The surface this nanobody covers is a largely hydrophobic patch of helices and loops, edged with charged side chains, on a type II toxin-antitoxin system VapC family toxin from Ferrovibrio sp. All structures and binding outcomes here are computed, not measured.

Target sequence: MIVLDTDLSATLMQPDLDTPVWRWLLLQTESELHTTCITVAEMLHGALLLPAGARRERMLAALAGCFGEGFGGRVLPFDAAAAVEYADIIVWRRHIEWPIRSRDAQIAAIARVHGATLATRYAADYGECGIRVINPWELM

Starting nanobody: QVQLQESGGGLVQAGGSLRLSCAASGNIFSRYIMGWYRQAPGKEREFVAGIYGTGEIYADSVKGRFTISRDNAKNTVYLQMNSLKPEDTAVYYCAAILPVTLKRYWGQGTQVTVSS

Predicted starting complex, target first:
């Protein structure tokens, strides 16, 4: 079970097979790849900041199709179990003087609840979160 | 709806060659990554090769032996398989892969059997 962070989920919108992340993506079983409601919120927020017009409406339609029809049940919620893990991650990271951004901790918490591996371009930022982390951009 | 039809499978001696074809319905190459996957008996389906735009990608087990290509005019994707080994024996599936979700639409499959 693999959880994609927001930047990796955004990469799916623009395929480029000359990159190591796309080599890695094509090797994965579709049913193992998940995203989060945190990523849904971030990507929708980014699209809604675009100027009104055809480009914004195309992006919103693409995101709606991706998260509804495409991922569907593979969009993991930030639920009560994840909230418990989030609190632990935030407190521990503050204790070791290495604070983590709230949204990153939420994604890490969701991954921890499911025993999932987090795939992210920023693997170094997820240390001491109690999860396995991989960076598909650095797999050669 | 995406519809895919594979052809070109068969029985071949080790060291031999085969060329698989995948005829696709509609004009899908601009929207979809086209790929080949294979499934040996008792194993999971595994990625073999993919093509999108000018990019091509191969699984390590077939790199240098297999070549993916396409003919846009015929709406057809090919897999040229050279230097075949008994471990290449599998049902080969053409796939249209929607990049946004990695949803795969599968063909019916074509059997490739490599005898020693």
């Amino acid at each position: 079970m693999i959880v994609l962070d927001t930047d990796l989920s955004a990469t799916l919108m623009q395929p480029d097979l000359d990159t190591p992340v796309w080599r890695w993506l094509l090797l994965q079983t579709e049913s193992e790849l998940h995203t989060t409601c945190i990523t849904v919120a971030e990507m929708l927020h980014g699209a809604l900041l675009l100027p009104a017009g055809a480009r914004r409406e195309r992006m919103l339609a693409a995101l709606a199709g991706c998260f509804g029809e495409g991922f569907g049940g593979r969009v993991l919620p930030f639920d009560a179990a994840a909230a418990v893990e989030y609190a632990d991650i935030i407190v521990w990271r503050r204790h070791i003087e290495w604070p983590i951004r709230s949204r990153d901790a939420q994604i890490a918490a969701i991954a921890r609840v499911h025993g999932a591996t987090l795939a992210t371009r920023y693997a170094a930022d997820y240390g001491e979160c109690g999860i396995r982390v991989i960076n598909p951009w650095e797999l050669m | 709806q995406v519809q895919l039809q594979e052809s070109g499978g068969g029985l071949v001696q080790a060291g031999g060659s085969l060329r698989l074809s995948c005829a696709a319905s509609g004009n899908i190459f601009s929207r979809y990554i086209m790929g080949w996957y294979r499934q040996a008996p008792g194993k999971e389906r595994e990625f073999v090769a993919g093509i999108y735009g000018t990019g091509e990608i191969y699984a390590d087990s077939v790199k240098g032996r297999f070549t993916i290509s396409r003919d846009n005019a015929k709406n057809t994707v090919y897999l040229q398989m050279n230097s075949l080994k008994p471990e290449d024996t599998a049902v080969y599936y053409c796939a249209a892969i929607l990049p946004v979700t990695l949803k795969r639409y599968w063909g019916q499959g074509t059997q490739v059997t490599v005898s020693s």

Numbering runs sequentially along each chain, without an antibody scheme. Swapped residues always belong to the binder, and the partners they touch belong to the target. Each candidate is built on the running best, initially the starting nanobody, and compared with it.

Problem: Pro99, in CDR3, rests against the target's Pro15 and Trp22. Is Pro99Val predicted to harm binding?

Solution: Yes, and the swap is dropped. The model cannot place the complex reliably, so no new contacts can be read. Proline's ring may be needed to shape the loop.

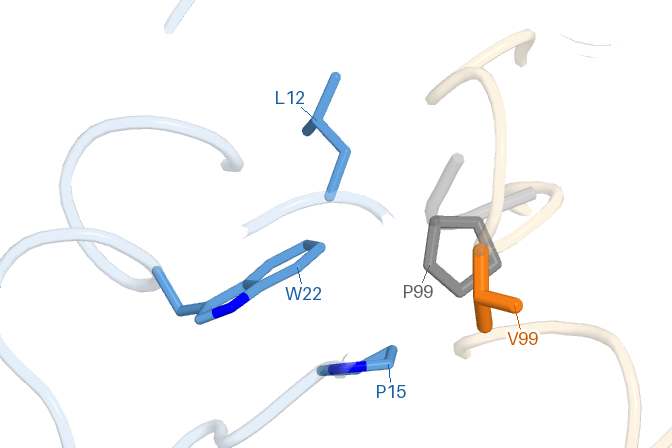
Pro99Val near target Leu12, Pro15 and Trp22, with the old side chain gray, the new one orange and target residues blue. The close-ups each come from a single predicted structure, whose polar contacts are dashed; some don't hold up in repeat predictions, and the text doesn't count them.

Problem: In CDR2, Glu56 grazes Leu17, Ile57 leans on Arg23 and Tyr58 brushes Arg23. In CDR3, Thr101 meets Cys66 and Gly70. What verdict describes the predicted effect of Glu56Thr/Ile57Phe/Tyr58Asn/Thr101Ser?

Solution: Improvement, and a large one, making this the running best. Phe57 spans Arg23 and Leu27, while Ser101 sits against Gly70 and Phe71 and hydrogen-bonds to Arg74 through its backbone. Thr56 stays marginal and Asn58 has no lasting partner. Broader aromatic coverage and a better-seated CDR3 may outweigh the binder's lost Asp60 salt bridge to Arg23, but no one swap can be credited.

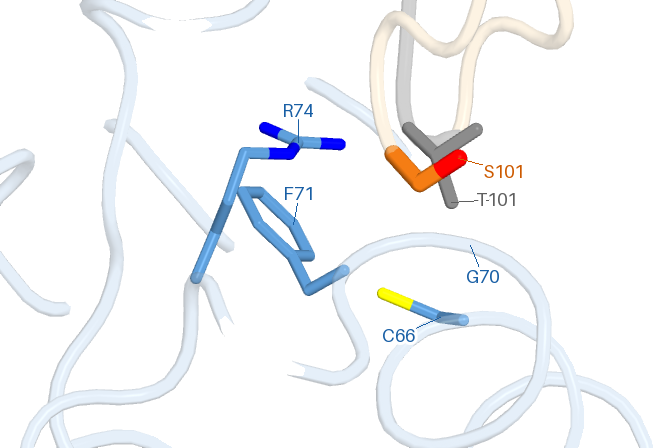
Thr101Ser near target Cys66, Gly70, Phe71 and Arg74.

Problem: Gly55, in CDR2, only skims Leu17 and Asp18. Could Gly55Ser tighten the modelled hold on the target?

Solution: No, it stays similar, and Gly55 remains. Serine hydrogen-bonds to Asp18, but at the interface's rim that bond probably just replaces one with water.

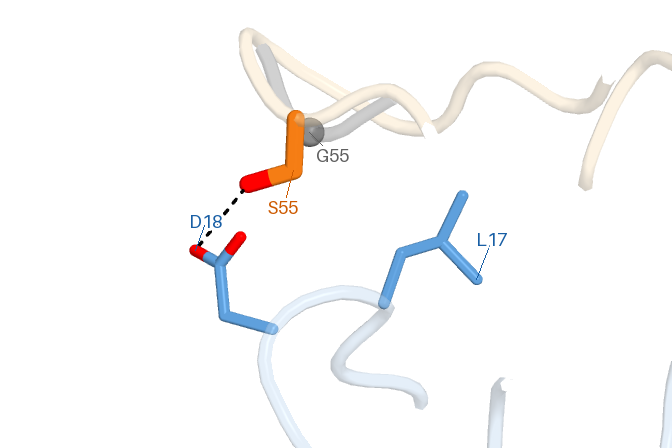
Gly55Ser near target Leu17 and Asp18.

Problem: Tyr52, in CDR2, covers Pro15 and Leu17, and Phe57 covers Arg23 and Leu27. In CDR3, Leu102 nestles among Leu12, Trp22, Leu25 and Leu33, and Lys103 touches Glu30. Does Tyr52Phe/Phe57Val/Leu102Val/Lys103Pro improve or worsen predicted binding?

Solution: It worsens it greatly and is discarded. The binder repositions. Phe52 and Pro103 keep their partners, but Val57 loses Leu27, and Val102 leaves the hydrophobic pocket for Gly70 and Phe71. Shortening these two side chains may be the cause, though the swaps cannot be separated.

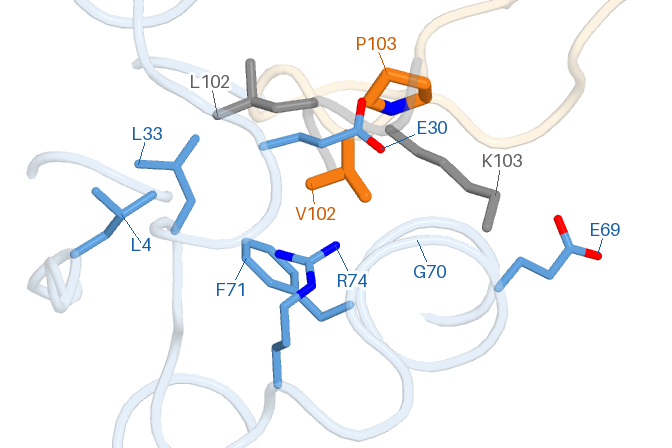
Leu102Val and Lys103Pro near target Glu30, Leu33, Gly70 and Phe71.

Problem: Lys103 lies against Glu30. Is Lys103Arg expected to be deleterious?

Solution: No, it is neutral, so lysine stays. Arginine keeps Glu30 and adds a hydrogen bond to the backbone of Glu69. Either long, positive side chain seems to suit this acidic edge.

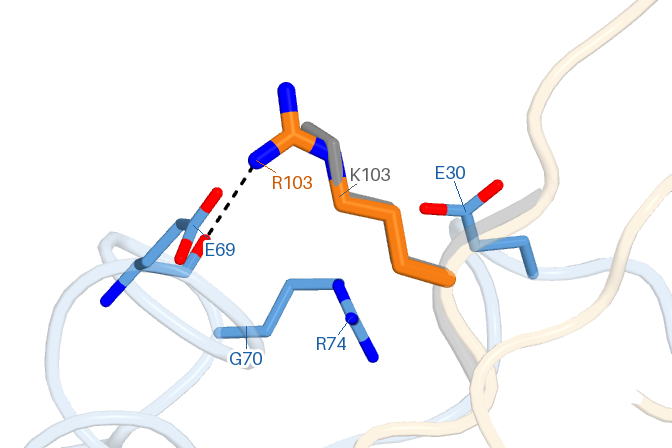
Lys103Arg near target Glu30, Glu69, Gly70 and Arg74.

Problem: Ser101 touches Gly70 and Phe71, with its backbone bonded to Arg74. What does Ser101Phe do to predicted binding?

Solution: Decline, so serine is kept. The Arg74 bond survives, but the ring lies along Gly65, Cys66 and Gly70, and contact with Phe71 goes. Bulk probably stops the loop from settling close to this helix.

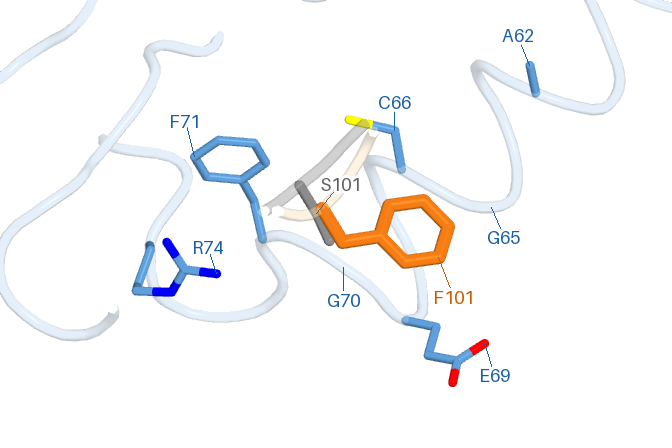
Ser101Phe near target Gly65, Cys66, Gly70, Phe71 and Arg74.

Problem: Ser101 still meets Gly70, Phe71 and Arg74. Could the flexible, nonaromatic side chain of Ser101Leu give a tighter predicted hold?

Solution: No, a looser one, and it is set aside. Leucine meets Gly65, Glu69 and Gly70, losing Phe71 and the Arg74 bond. The binder's neighboring Leu102 also loses Leu25 and Leu33, suggesting again that bulk here unseats the loop.

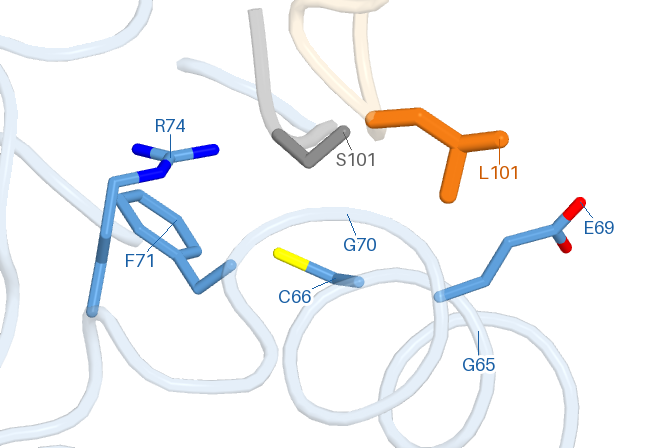
Ser101Leu near target Gly65, Glu69, Gly70, Phe71 and Arg74.

Problem: Tyr52 lies over Pro15 and Leu17. Is binding expected to improve or worsen with Tyr52Glu?

Solution: It worsens, so tyrosine stays. Glutamate reaches the same partners, so the contacts alone do not explain this. A charge is probably a poor substitute for a ring against these nonpolar side chains.

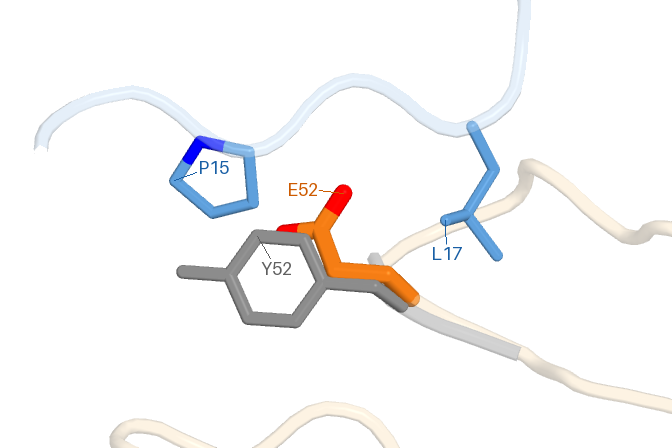
Tyr52Glu near target Pro15 and Leu17.

Problem: Arg104, in CDR3, hydrogen-bonds to the backbones of Leu25, Leu26 and Gln28. It also rests on Glu30 and bonds to it through its own backbone. Is Arg104Phe deleterious in the model?

Solution: No, it is neutral and is not adopted. Phenylalanine keeps only the Glu30 interactions, while the binder's Leu102 gains a backbone bond to Arg74. Arginine's side-chain bonds appear replaceable.

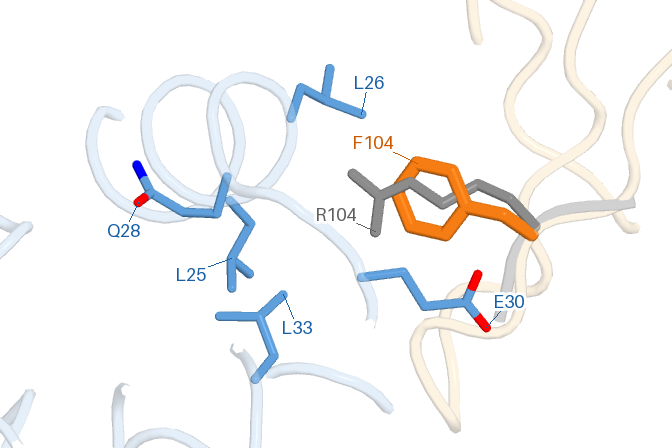
Arg104Phe near target Leu25, Leu26, Gln28 and Glu30.

Problem: In CDR3, Val100 touches Met13 and Cys66, Ser101 adjoins Gly70 and Phe71, Leu102 fills its pocket, and Arg104 bonds to the stretch from Leu25 to Glu30. Which word sums up the computed effect of Val100Leu/Ser101Tyr/Leu102Ile/Arg104Tyr?

Solution: Decline, and none is kept. Leu100 adds Ala62, Ile102 trades Trp22 for Phe71, and Tyr104 retains only Glu30. Tyr101 spreads along the helix, losing Phe71 and the Arg74 bond. That echoes the other bulky residues at 101, although the blame may be shared.

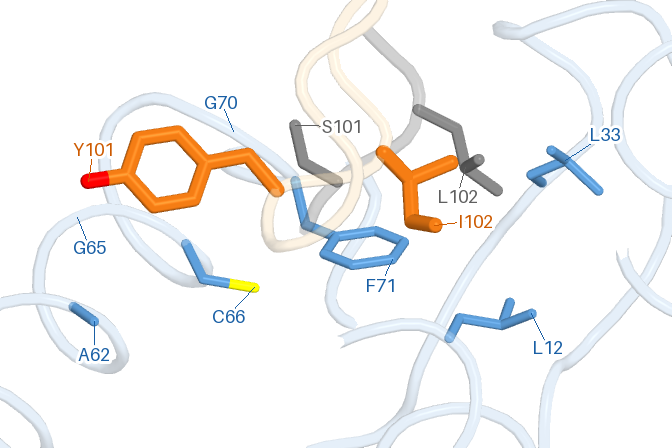
Leu102Ile and Ser101Tyr near target Leu12, Leu33, Cys66, Gly70 and Phe71.

Problem: Gly50, in CDR2, scarcely reaches Leu17. Phe57 covers Arg23 and Leu27, Pro99 meets Pro15 and Trp22, and Leu102 occupies its pocket. Could Gly50Tyr/Phe57Glu/Pro99Phe/Leu102Met tighten the predicted hold?

Solution: No, it is far looser, and the candidate is dropped. Tyr50 reaches Leu26, but Glu57 only grazes Arg23, Phe99 loses Pro15, and Met102 loses Leu12 and Trp22 while gaining Leu26. The binder's framework residues Tyr37 and Phe47 both let go of Leu26. Together, the swaps seem to disrupt the hydrophobic fit.

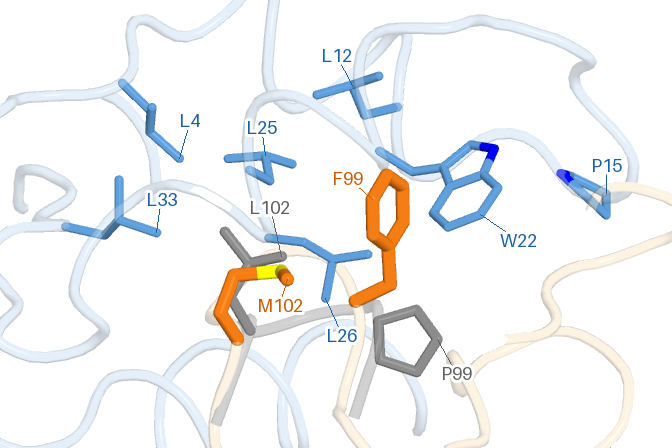
Leu102Met and Pro99Phe near target Leu12, Pro15, Trp22, Leu25 and Leu33.

Problem: Val100 sits against Met13 and Cys66. Does Val100Pro improve or worsen modelled binding?

Solution: It improves it, giving a new running best. Proline keeps both partners and adds Leu12 and Phe71. The binder's Phe57 gains Leu26, while its Leu102 gives up Leu12 and Trp22 and picks up Gln28. The compact ring probably fills this nonpolar hollow while stiffening the loop.

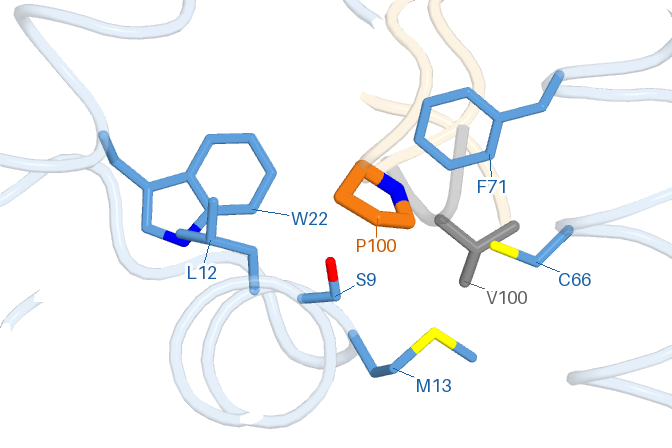
Val100Pro near target Leu12, Met13, Cys66 and Phe71.

Problem: Arg31, in CDR1, forms a salt bridge with Glu69. Tyr52 covers Pro15 and Leu17, Gly55 skims Leu17 and Asp18, and Lys103 now touches Gly70. Is Arg31Lys/Tyr52Val/Gly55Trp/Lys103Ser predicted to be harmful?

Solution: Yes, severely, and it is discarded. The binder settles differently: Lys31 loses the salt bridge and Val52 leaves Pro15. Trp55 meets Asp18 and Arg23, and Ser103 hydrogen-bonds to Glu30 and the backbones of Glu69 and Gly70. These additions apparently cannot make up for the losses, though no swap is isolated.

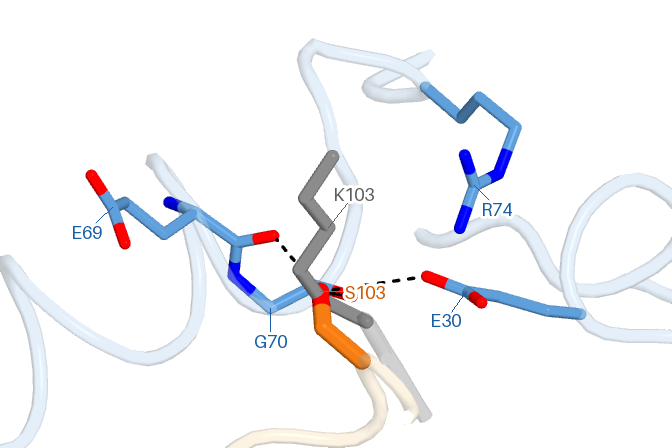
Lys103Ser near target Glu30, Glu69, Gly70 and Arg74.

Problem: With the binder's Pro100 in place, Gly55 still just brushes Leu17 and Asp18. What verdict fits the expected effect of Gly55Ser here?

Solution: None, and glycine stays. Serine now touches Leu17 and hydrogen-bonds to its backbone. A different partner with the same outcome suggests that a small polar group adds little at this rim.

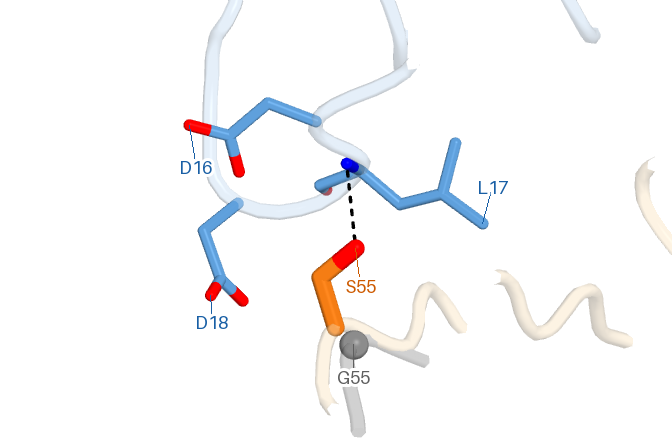
Gly55Ser near target Asp16, Leu17 and Asp18.

Problem: Thr56 grazes Leu17 and Asp18, while Phe57 covers Arg23, Leu26 and Leu27. Pro100 fills its hollow, and Ser101 meets Gly70, Phe71 and Arg74. Could Thr56Glu/Phe57Ile/Pro100Val/Ser101Thr strengthen the computed hold?

Solution: No, it is much weaker, so the running best stands. Ile57 keeps only Arg23, Val100 and Thr101 both lose Phe71, and the Arg74 bond goes. The binder's Asp60 regains its salt bridge to Arg23, apparently too little compensation. This is the starting sequence except for Asn58, so that residue alone is unlikely to explain the earlier gain.

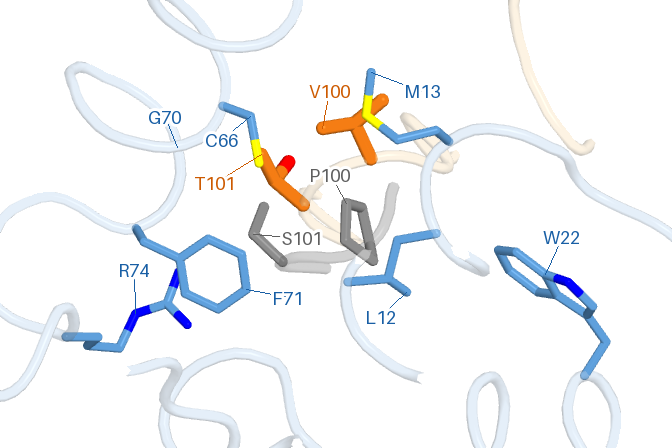
Pro100Val and Ser101Thr near target Leu12, Met13, Cys66, Gly70 and Phe71.

Problem: Arg104 now hydrogen-bonds to the backbone of Gln28 and, through its own backbone, to Glu30. Does Arg104Trp improve or worsen predicted binding?

Solution: It improves it and joins the running best. Tryptophan lies across Gln28 and Glu30, keeping the bond to Glu30. The binder shifts, with its Tyr37 bonding to the backbone of Leu26 and its Tyr52 to those of Pro15 and Leu17. Phenylalanine was neutral in an earlier background, so the broader ring or this repositioning may matter more than aromaticity itself.

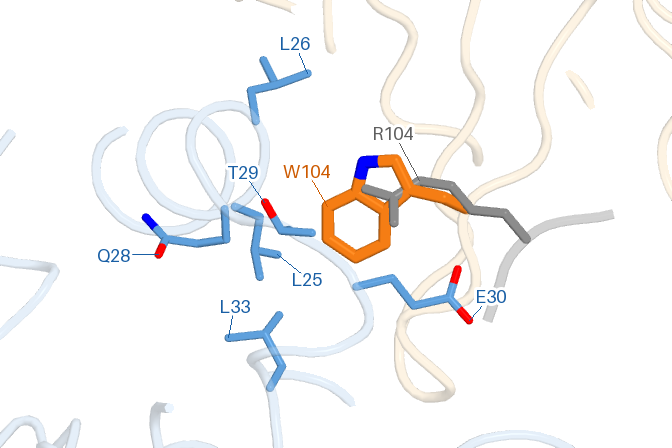
Arg104Trp near target Leu25, Leu26, Gln28 and Glu30.

Problem: Leu102 is surrounded by Leu12, Leu25, Leu33 and Phe71. Is Leu102Lys expected to be deleterious?

Solution: Yes, and leucine stays. Lysine turns to hydrogen-bond with the backbones of Leu25, Leu26 and Gln28, leaving Leu12 and Phe71. The binder moves, and its Tyr52 loses its bonds to Pro15 and Leu17. The charge probably avoids the pocket, leaving it poorly filled.

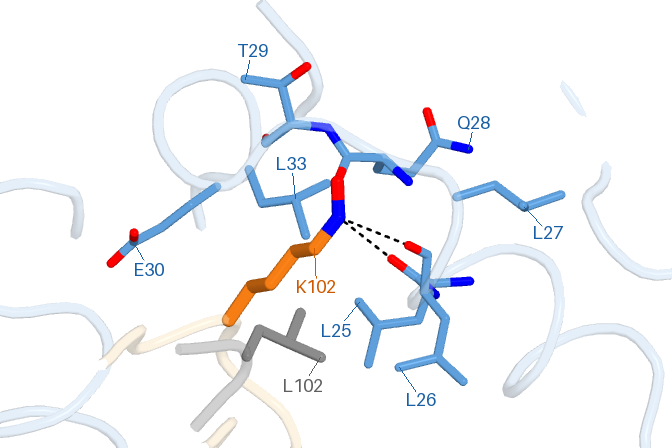
Leu102Lys near target Leu25, Leu26, Gln28 and Leu33.

The best design overall carries Glu56Thr/Ile57Phe/Tyr58Asn/Val100Pro/Thr101Ser/Arg104Trp. It is predicted to bind far better than the start, and its interface is modelled with confidence.

Final nanobody: QVQLQESGGGLVQAGGSLRLSCAASGNIFSRYIMGWYRQAPGKEREFVAGIYGTGTFNADSVKGRFTISRDNAKNTVYLQMNSLKPEDTAVYYCAAILPPSLKWYWGQGTQVTVSS

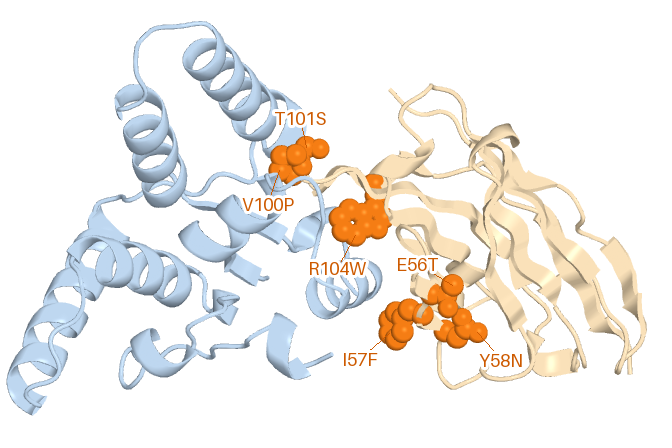
The whole final complex, with the target pale blue, the binder pale orange and the side chains that differ from the start as orange spheres.

Against this target, the predictions favor close nonpolar packing from CDR3. Binder prolines at 99 and 100 suit the loop, with Pro100 against target Leu12, Met13 and Cys66. Position 101 does best small, and 102 favors leucine among target Leu12, Leu25, Leu33 and Phe71. Lysine or arginine suits 103 near target Glu30, and tryptophan at 104 covers Gln28 and Glu30.

In CDR2, the predictions favor Tyr52 along the target's Pro15 to Leu17 loop and, on evidence from combined swaps, Phe57 over Trp22, Arg23 and Leu27. The binder's Ile33, Tyr37, Phe47 and Ile97, never varied, surround target Leu26. The models argue against replacing Pro99, adding bulk at 101 or putting charge at 52 or 102, and they show little reward for extra hydrogen bonds at the rim.